Target, the Holliday junction resolvase RecU from Bacillota: MPKVKKETKIEDKKSLRKKSKSHANRGLGFESKINKRLEKLRKEGKLIGFKIPTDWTVIRKGSRIVSAFTRDKSTIDYFGSYQGYFCGIEAKESHNKTSFPIRANIHDHQIKILDELYDNRSLTYYLISFKTLNRMFLVHSKEINTQIQAGVKSLKLEWFVEHGREFNPKEMNFDDYIYLEDIKNIK

Starting binder, a 66-residue miniprotein: DVEVVVLSSSSSGLSSEEKEEMKEEFRLAVRVFQGLLKTNRLSPRLRKLLRAFIKFAKKQIRKLSQ

Folding the sequences together gives this model.
């Protein structure tokens, strides 16, 4: 696992100098909780993850699109290295108590990016928050993407209990549920 | 001859602090991807993708430094 000199400063150093919008939150929002967990994991060397910092982009070769890191702010949220494997995570927050409407939350390019990464020896997940219930799940991308390919329009909370990996929102320990056996053809 | 199209605001709309934050995030991404490239755990296609992203990120760091 490579060591990253600046892995901790996104939150630690900025929090010392930054006048954040903390007045609007009685606790950290979903993205801030993820970023805080990633900062801890970088210090530990377990997952060296980061959010792509800009509202872009397609990687092109001439007029051809050669990358799934796409235009229109529609890439997946987080990339990283976990035990030397590429890791991609798409974070989604649902305000519905009983279900996760797919078309309202997941875009076609996100499905394609995660499937391509999975086919290329990567760890790929959706990180799902049911905000009003304060319940969170790490779900292998193929579990959701195969449901989408089968024409499923919405996934019920019970589906996430059965097929997802629920973790404690106070701990944000989604990384405890990342398994190397999730890599395609690891064996 | 791989290029990345930036779809959001131009760098002229960024403060010096925002530019430095972006550069540091690109530097982090470059370090992580370079580390992954040193392993034997990546497919040829993913290696190509990471190399293209590294070239892009280094170009953006130079632009944000001007």
């Amino acid at each position: 696992m490579p060591k990253v000199k600046k892995e901790t400063k996104i939150e630690d150093k900025k929090s010392l100098r930054k006048k954040s919008k903390s007045h609007a939150n009685r606790g950290l929002g979903f993205e801030s909780k993820i970023n805080k967990r990633l900062e801890k994991l970088r210090k530990e060397g377990k997952l060296i993850g980061f959010k792509i910092p800009t509202d872009w982009t397609v990687i092109r070769k001439g007029s051809r699109i050669v990358s799934a890191f796409t235009r229109d702010k529609s890439t997946i949220d987080y990339f990283g290295s976990y035990q030397g494997y590429f890791c991609g995570i798409e974070a989604k927050e649902s305000h519905n108590k009983t279900s996760f409407p797919i078309r309202a939350n997941i875009h076609d390019h996100q499905i394609k990016i995660l499937d391509e990464l999975y086919d290329n020896r990567s760890l790929t997940y959706y990180l799902i928050s049911f905000k009003t219930l304060n319940r969170m799940f790490l779900v292998h991308s193929k579990e959701i993407n195969t449901q989408i390919q089968a024409g499923v329009k919405s996934l019920k909370l019970e589906w996430f209990v059965e097929h997802g990996r629920e973790f404690n929102p106070k701990e944000m320990n989604f990384d405890d549920y990342i398994y190397l056996e999730d890599i395609k053809n690891i064996k | 001859d791989v290029e990345v199209v930036v779809l959001s605001s131009s760098s002229s709309g960024l403060s010096s602090e925002e530019k430095e934050e972006m550069k540091e995030e690109f530097r982090l991404a470059v370090r992580v991807f370079q580390g992954l490239l040193k392993t034997n755990r990546l497919s040829p296609r993913l290696r190509k993708l990471l190399r293209a992203f590294i070239k892009f990120a280094k170009k953006q760091i130079r632009k944000l430094s001007q």

The site comprised target strand residues I48, F50, F79, G80, S81, Y85 and F86, the loop running from I52 to K61, and a rim including I65, V66, Q83, G84, L117, N120 and R121. In the starting design, the binder's second and third helices faced the strands, the loop joining those helices met the rim, and the N-terminal segment ran along target V58 to R60. All structures and outcomes described here were computed, and none was measured experimentally. Every swap was made in the binder, and each mutant was compared with the parent sequence, meaning the best design up to that point.

With E3A+L7N+F53E, the predicted hold of the binder on the target loosened. In the parent, loop residue E3 had shared a backbone hydrogen bond with target R60, L7 had grazed target D55 and W56, and F53, in the third helix, had lightly touched target I52 and F69. The mutant could not be placed reliably, so its contacts were unknown. Putting a carboxylate beside nonpolar residues may have been costly, but the swaps could not be separated.

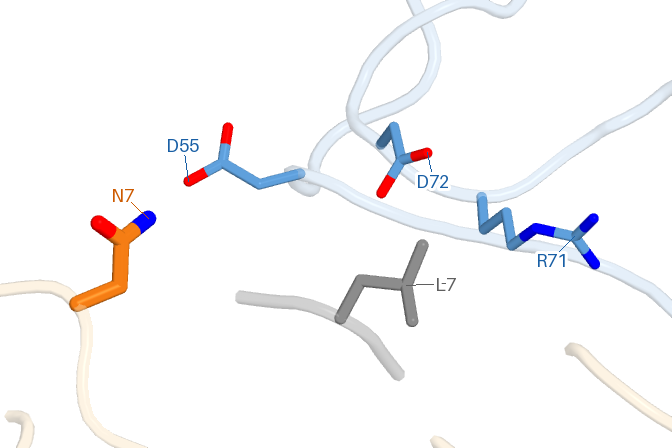
L7N near target D55, R71 and D72, with the mutant laid onto the parent's pose; in the close-ups, old side chains are gray, new ones orange and target residues blue. Each close-up shows one of several predicted models, with close polar atoms joined by dashes; a bond that most other predictions lack is treated as absent in the text.

R41P in the binder was expected to leave affinity for the target about intact. From the loop between the helices, R41 had hydrogen-bonded to the backbone of target Q83 and rested against target G84 and Y85. Proline, which cannot donate a hydrogen bond, lay against target R121 instead, and the binder adopted a different pose. The rearrangement may have compensated for the lost contacts. The swap was not kept.

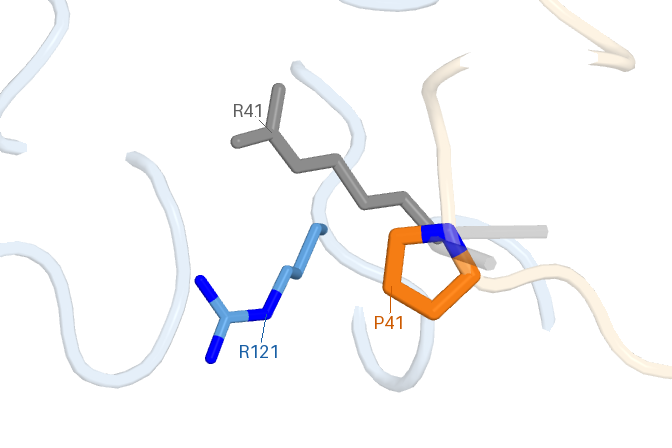
R41P beside target R121, with the old binder laid onto the new pose.

For V4A, predicted binding held. V4, in the N-terminal segment, had made a nonpolar contact with target I59, whereas the shorter alanine found no lasting partner and the pose changed. The valine contact therefore appeared dispensable, although the parent sequence was retained.

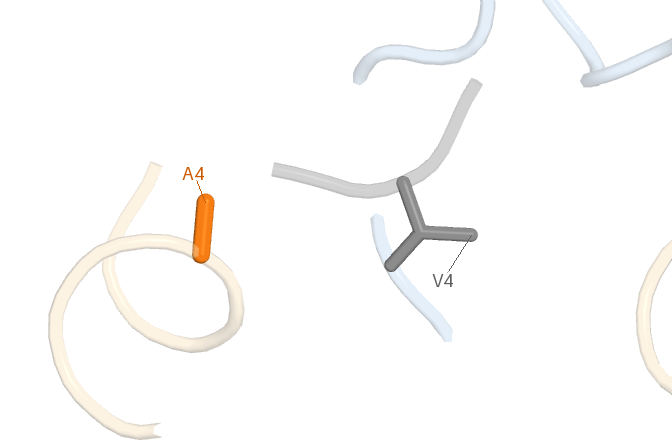
V4A, with the old binder laid onto the new pose and no target residue close enough to be drawn.

With D1E+E25S, the modelled grip on the target weakened. Terminal D1 had only brushed target K61, while E25, in the second helix, had leaned on target P53. No dependable placement emerged for the mutant. D1E preserved the charge, whereas serine has less reach than glutamate and favors helices less, making E25S a plausible but unproven cause.

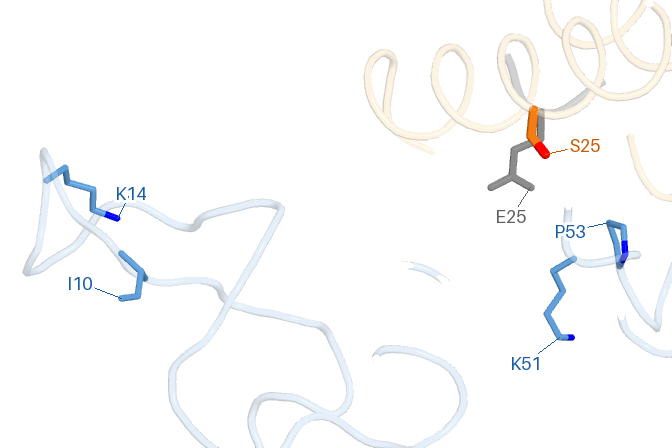
E25S with target I10, K14, K51 and P53.

L7T+L42V+S43A was expected to raise affinity for the target greatly. T7 gave up the leucine's faint contacts with target D55 and W56. In the loop between the helices, L42 had skimmed target F86 and R121, and V42 instead skimmed target G84. A43 stayed against target N120 but lacked the serine's hydrogen bond to it. The pose shifted, separating binder V2 from target I59 and binder E25 from target P53. These contacts did not explain the gain; smaller loop residues may have let the helices seat better, but no swap was tested alone. This mutant became the parent sequence.

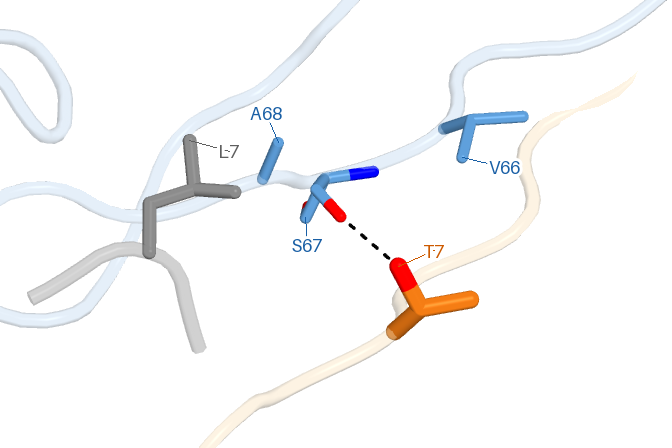
L7T near target V66, S67 and A68, with the old binder laid onto the new pose.

For E3S+V5H+L50W, predicted binding worsened sharply. Positions 3 and 5 had no persistent target contact in either the new parent or the mutant. In the third helix, L50 had lain against target F86, and tryptophan reached both F86 and F79, with the binder in a different pose. The indole may have been too bulky for the original fit, though the N-terminal swaps could also have contributed.

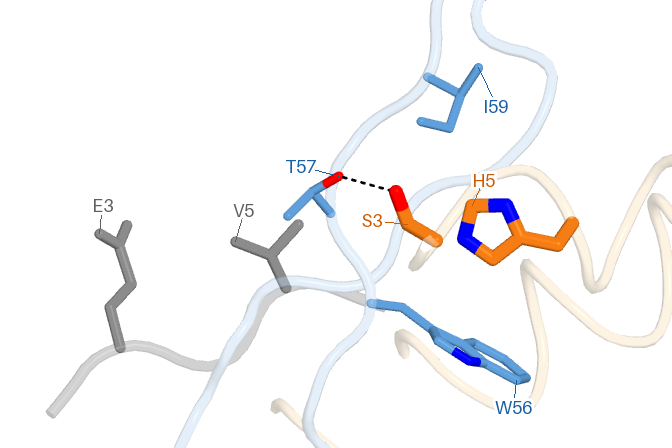
E3S and V5H near target W56, T57 and I59, with the old binder laid onto the new pose.

With E18D+R41N, the computed hold on the target was essentially unchanged. Position 18, in the second helix, stayed clear of the target. N41 kept the arginine's contacts with target G84 and Y85 and, in a shifted pose, hydrogen-bonded to the backbone of G84 rather than Q83. A short neutral amide thus seemed able to serve this exposed stretch of backbone without a positive charge. Neither swap was carried forward.

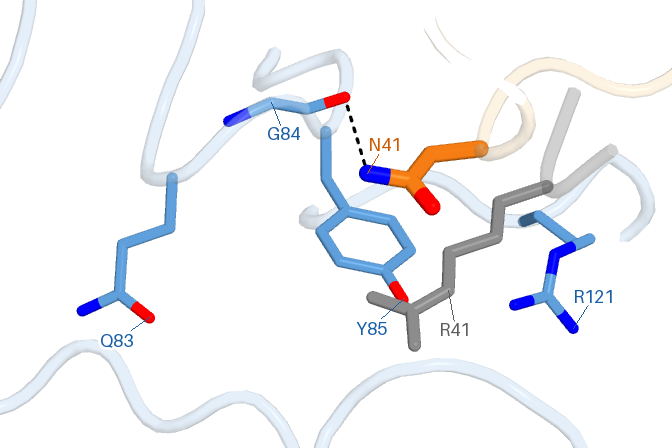
R41N with target Q83, G84, Y85 and R121.

S8Y+S9W+L14Y was expected to leave affinity much as it was. None of the original residues, in and around the first helix, had engaged the target steadily. Y8 now met target K6, W9 met target K13, and Y14 met target K14 and R17. As the pose shifted, binder G13 gained a backbone hydrogen bond to target K14, binder E21 a salt bridge with target K21, and binder M22 a contact with target R17. Aromatic rings can lie along lysine and arginine side chains, but this highly charged N-terminal stretch of the target may be too mobile to reward them. The parent sequence stayed in place.

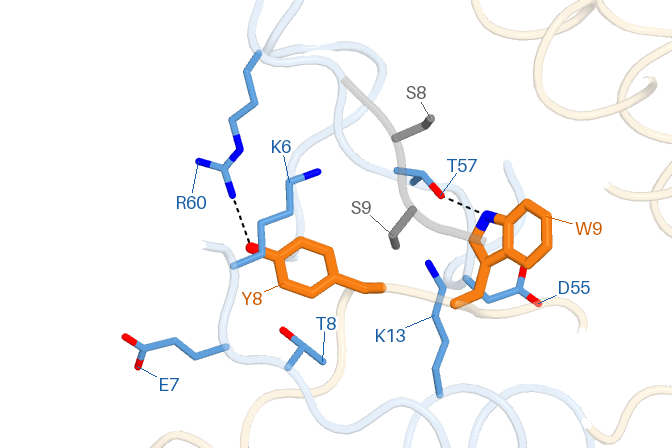
S8Y and S9W with target K6, E7, T8, K13, D55, T57 and R60, the old binder laid onto the new pose.

For V42F, predicted binding deteriorated greatly. The valine had made only glancing contact with target G84, whereas phenylalanine pressed against target F86 and L117, and the binder took a different pose. Although the new partners were hydrophobic, accommodating the ring probably displaced the binder from a better arrangement. This single swap pointed to a size limit at position 42.

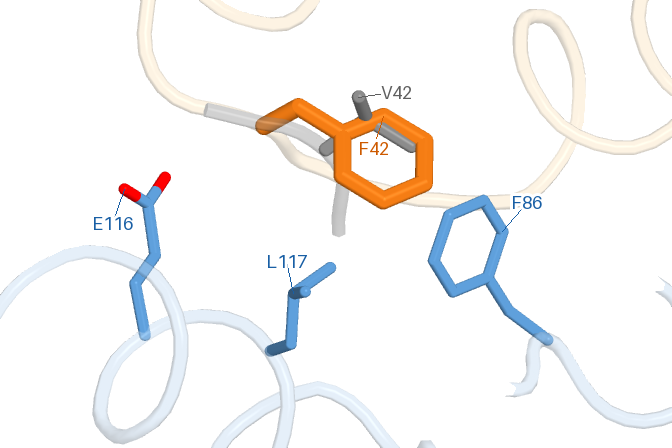
V42F with target F86, E116 and L117, the old binder laid onto the new pose.

With R41W, the predicted hold on the target loosened severely. The arginine's hydrogen bond to the target Q83 backbone and its contacts with target G84 and Y85 had no identifiable replacements, because the mutant's position was uncertain. Since proline and asparagine had been tolerated, loss of charge was an unlikely explanation. The broad, rigid indole more probably fitted poorly against this turn of the target.

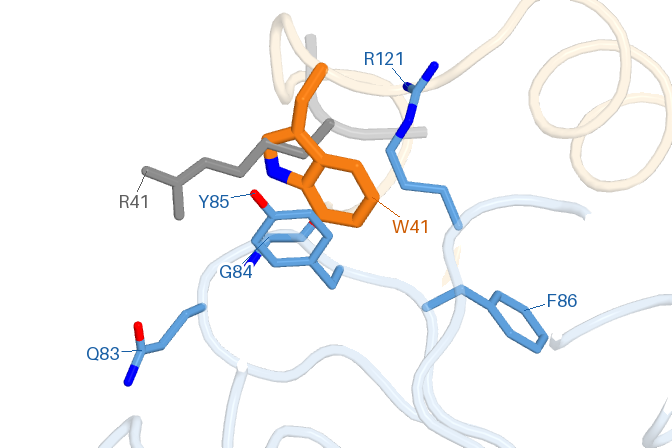
R41W with target Q83, G84, Y85, F86 and R121, the mutant laid onto the parent's pose.

L36T+F56L was expected to lower affinity substantially. L36, in the second helix, had nestled among target S81, G84, Y85 and F86, and F56, in the third, had rested on target W56. The model settled on no trustworthy complex. Threonine is shorter, more polar and less suited to a helix than leucine, and F56L removed an aromatic pairing, so either swap could have undermined the nonpolar interface.

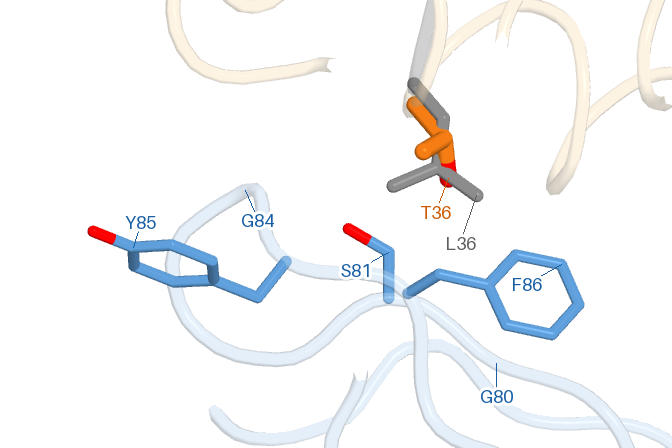
L36T with target G80, S81, G84, Y85 and F86, the mutant laid onto the parent's pose.

For E3K+T39L+F53M, modelled binding was far poorer. E3 had lacked a regular partner, but loop residue T39 had hydrogen-bonded to the backbone of target G84, and F53 had by then come to lie against target W56 and F79. The mutant could not be positioned with confidence. It had reversed a charge, lost a hydroxyl and exchanged a ring for a flexible chain, and the cost of each remained unresolved.

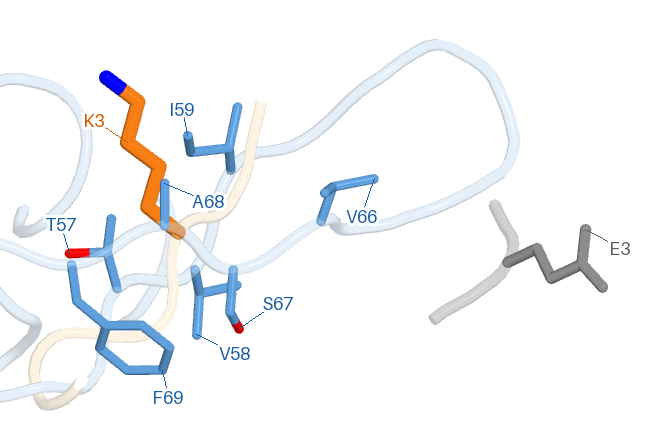
E3K with target T57, V58, I59, V66, S67, A68 and F69, the mutant laid onto the parent's pose.

With S9Q+E25Q, the predicted hold on the target stayed about the same. Position 9 remained out of steady contact, and position 25 traded a light touch on target P53 for equally light ones on target F50 and K51. In the shifted pose, binder V32 gained contact with target S81, while binder T39 lost its hydrogen bond to target G84. Neither that bond nor the charge at position 25 appeared essential. The swaps were not adopted.

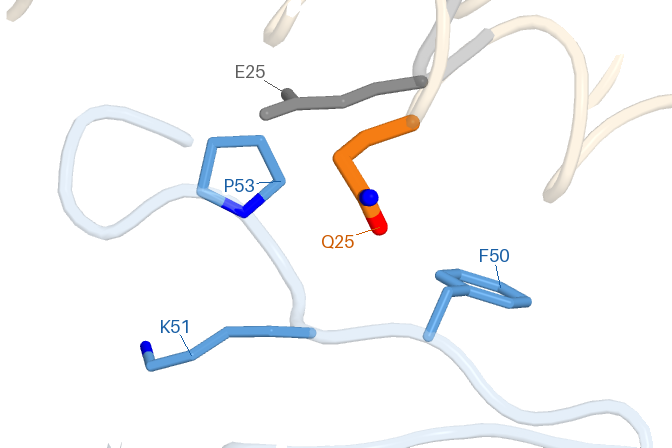
E25Q with target F50, K51 and P53.

L14F+L50R was expected to reduce affinity markedly. Loop residue L14 had made no sustained target contact, whereas L50 had sat against target F86. The mutant yielded no credible placement. Burying a charge against that aromatic surface was the likelier problem, although position 50 was never changed alone.

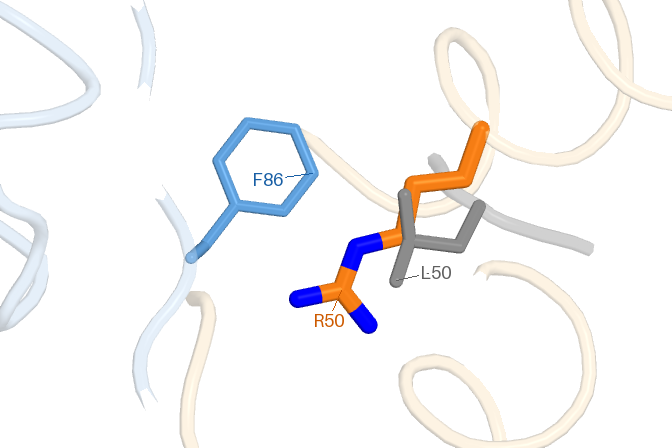
L50R beside target F86.

For T7M+F26Y, predicted binding improved. T7 had been free of stable contact, while M7 formed a backbone hydrogen bond to target T57. In the second helix, F26 had grazed target W56, and Y26 grazed both D55 and W56. The pose shifted, and binder V42 gained a backbone hydrogen bond to target R121. Because the new bonds involved backbone, the benefit may have come from repositioning, and it could not be assigned to either swap. Both entered the parent sequence.

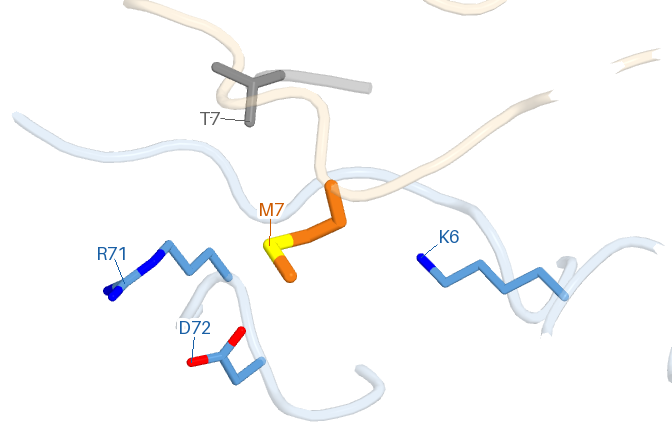
T7M near target K6, R71 and D72, with the old binder laid onto the new pose.

With V2E+V5I+R41P, the computed hold on the target slackened greatly. E2 lost the valine's slight contacts with target I59 and K61. V5 had made backbone hydrogen bonds to target T57 and V58 and touched target R60, whereas I5 only lay against target I59. P41 merely brushed target N120, giving up the arginine's hydrogen bonds to target Q83 and R121 and its contacts with target G84 and Y85.

As the pose shifted, binder V32 left target F50 and G80, and binder L36 left target Y85. A new salt bridge from binder E25 to target R42, and new contacts of binder L28 with target I48 and binder L50 with target F79, apparently did not compensate. R41P had been neutral alone in the starting design, so the companion swaps or the changed background probably mattered.

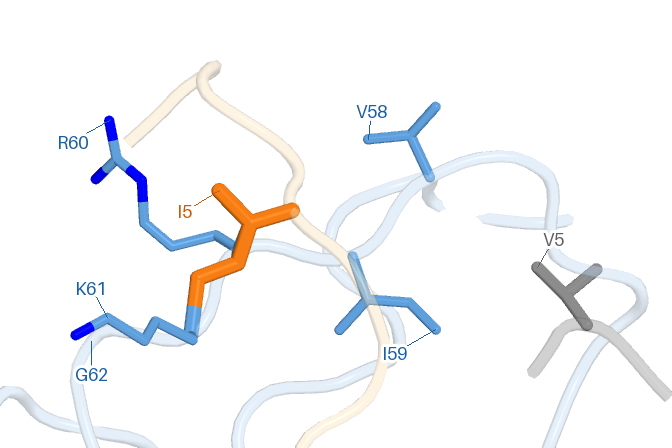
V5I with target V58, I59, R60, K61 and G62, the old binder laid onto the new pose.

F53Y was expected to raise affinity for the target. In the parent, this third-helix phenylalanine had lain against target W56 and I59; tyrosine instead lay against target I52. The pose shifted and binder V4 lost contact with target I59. Tyrosine preserved the ring while adding a polar tip, which may have suited the edge of the hydrophobic patch, but no new hydrogen bond accounted for the gain. The swap was kept.

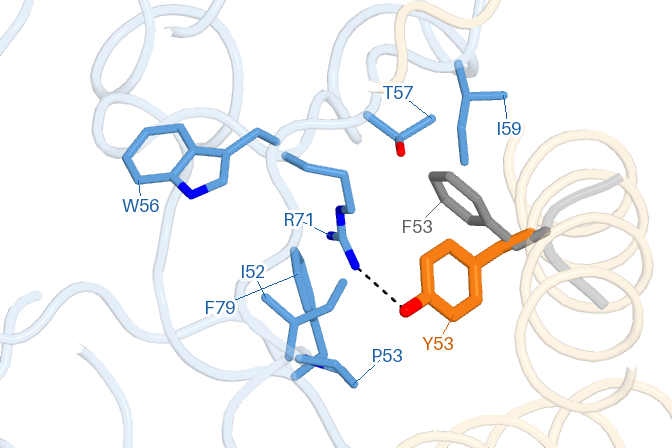
F53Y with target I52, P53, W56, T57, I59, R71 and F79.

The best design overall carried L7M+F26Y+L42V+S43A+F53Y relative to the start. Its interface was modelled with confidence, and it was predicted to bind far better than the starting binder.

Final sequence: DVEVVVMSSSSSGLSSEEKEEMKEEYRLAVRVFQGLLKTNRVAPRLRKLLRAYIKFAKKQIRKLSQ

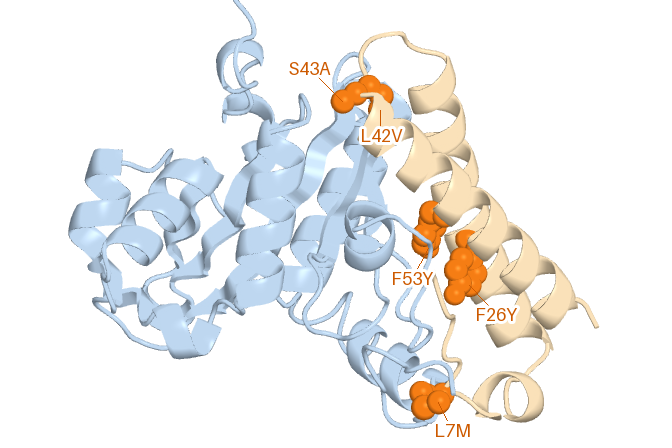
The whole final complex, with the target pale blue, the binder pale orange and side chains differing from the start shown as orange spheres.

Taken together, the predictions favored a nonpolar helical face over target I48, F50, F79 and F86, supplied by binder L28, A29, V32, F33, L36, L46 and L50. Most of these were never varied, but mutants that made position 36 polar, or position 50 bulky or charged, fared much worse, always alongside other swaps. Aromatic residues were favored along the target loop, with binder Y53 against target I52, Y26 against target P53 and F56 against target T57. Binder M7 rested on target W56, and the N-terminal segment paired its backbone with target V58.

Near target G84, N120 and R121, the predictions favored compact valine and alanine at binder positions 42 and 43, and a hydrogen-bonding arginine or asparagine at 41. Large aromatics at 41 or 42 were the clearest features to avoid, while added contacts with the target's charged N-terminal stretch brought no predicted benefit.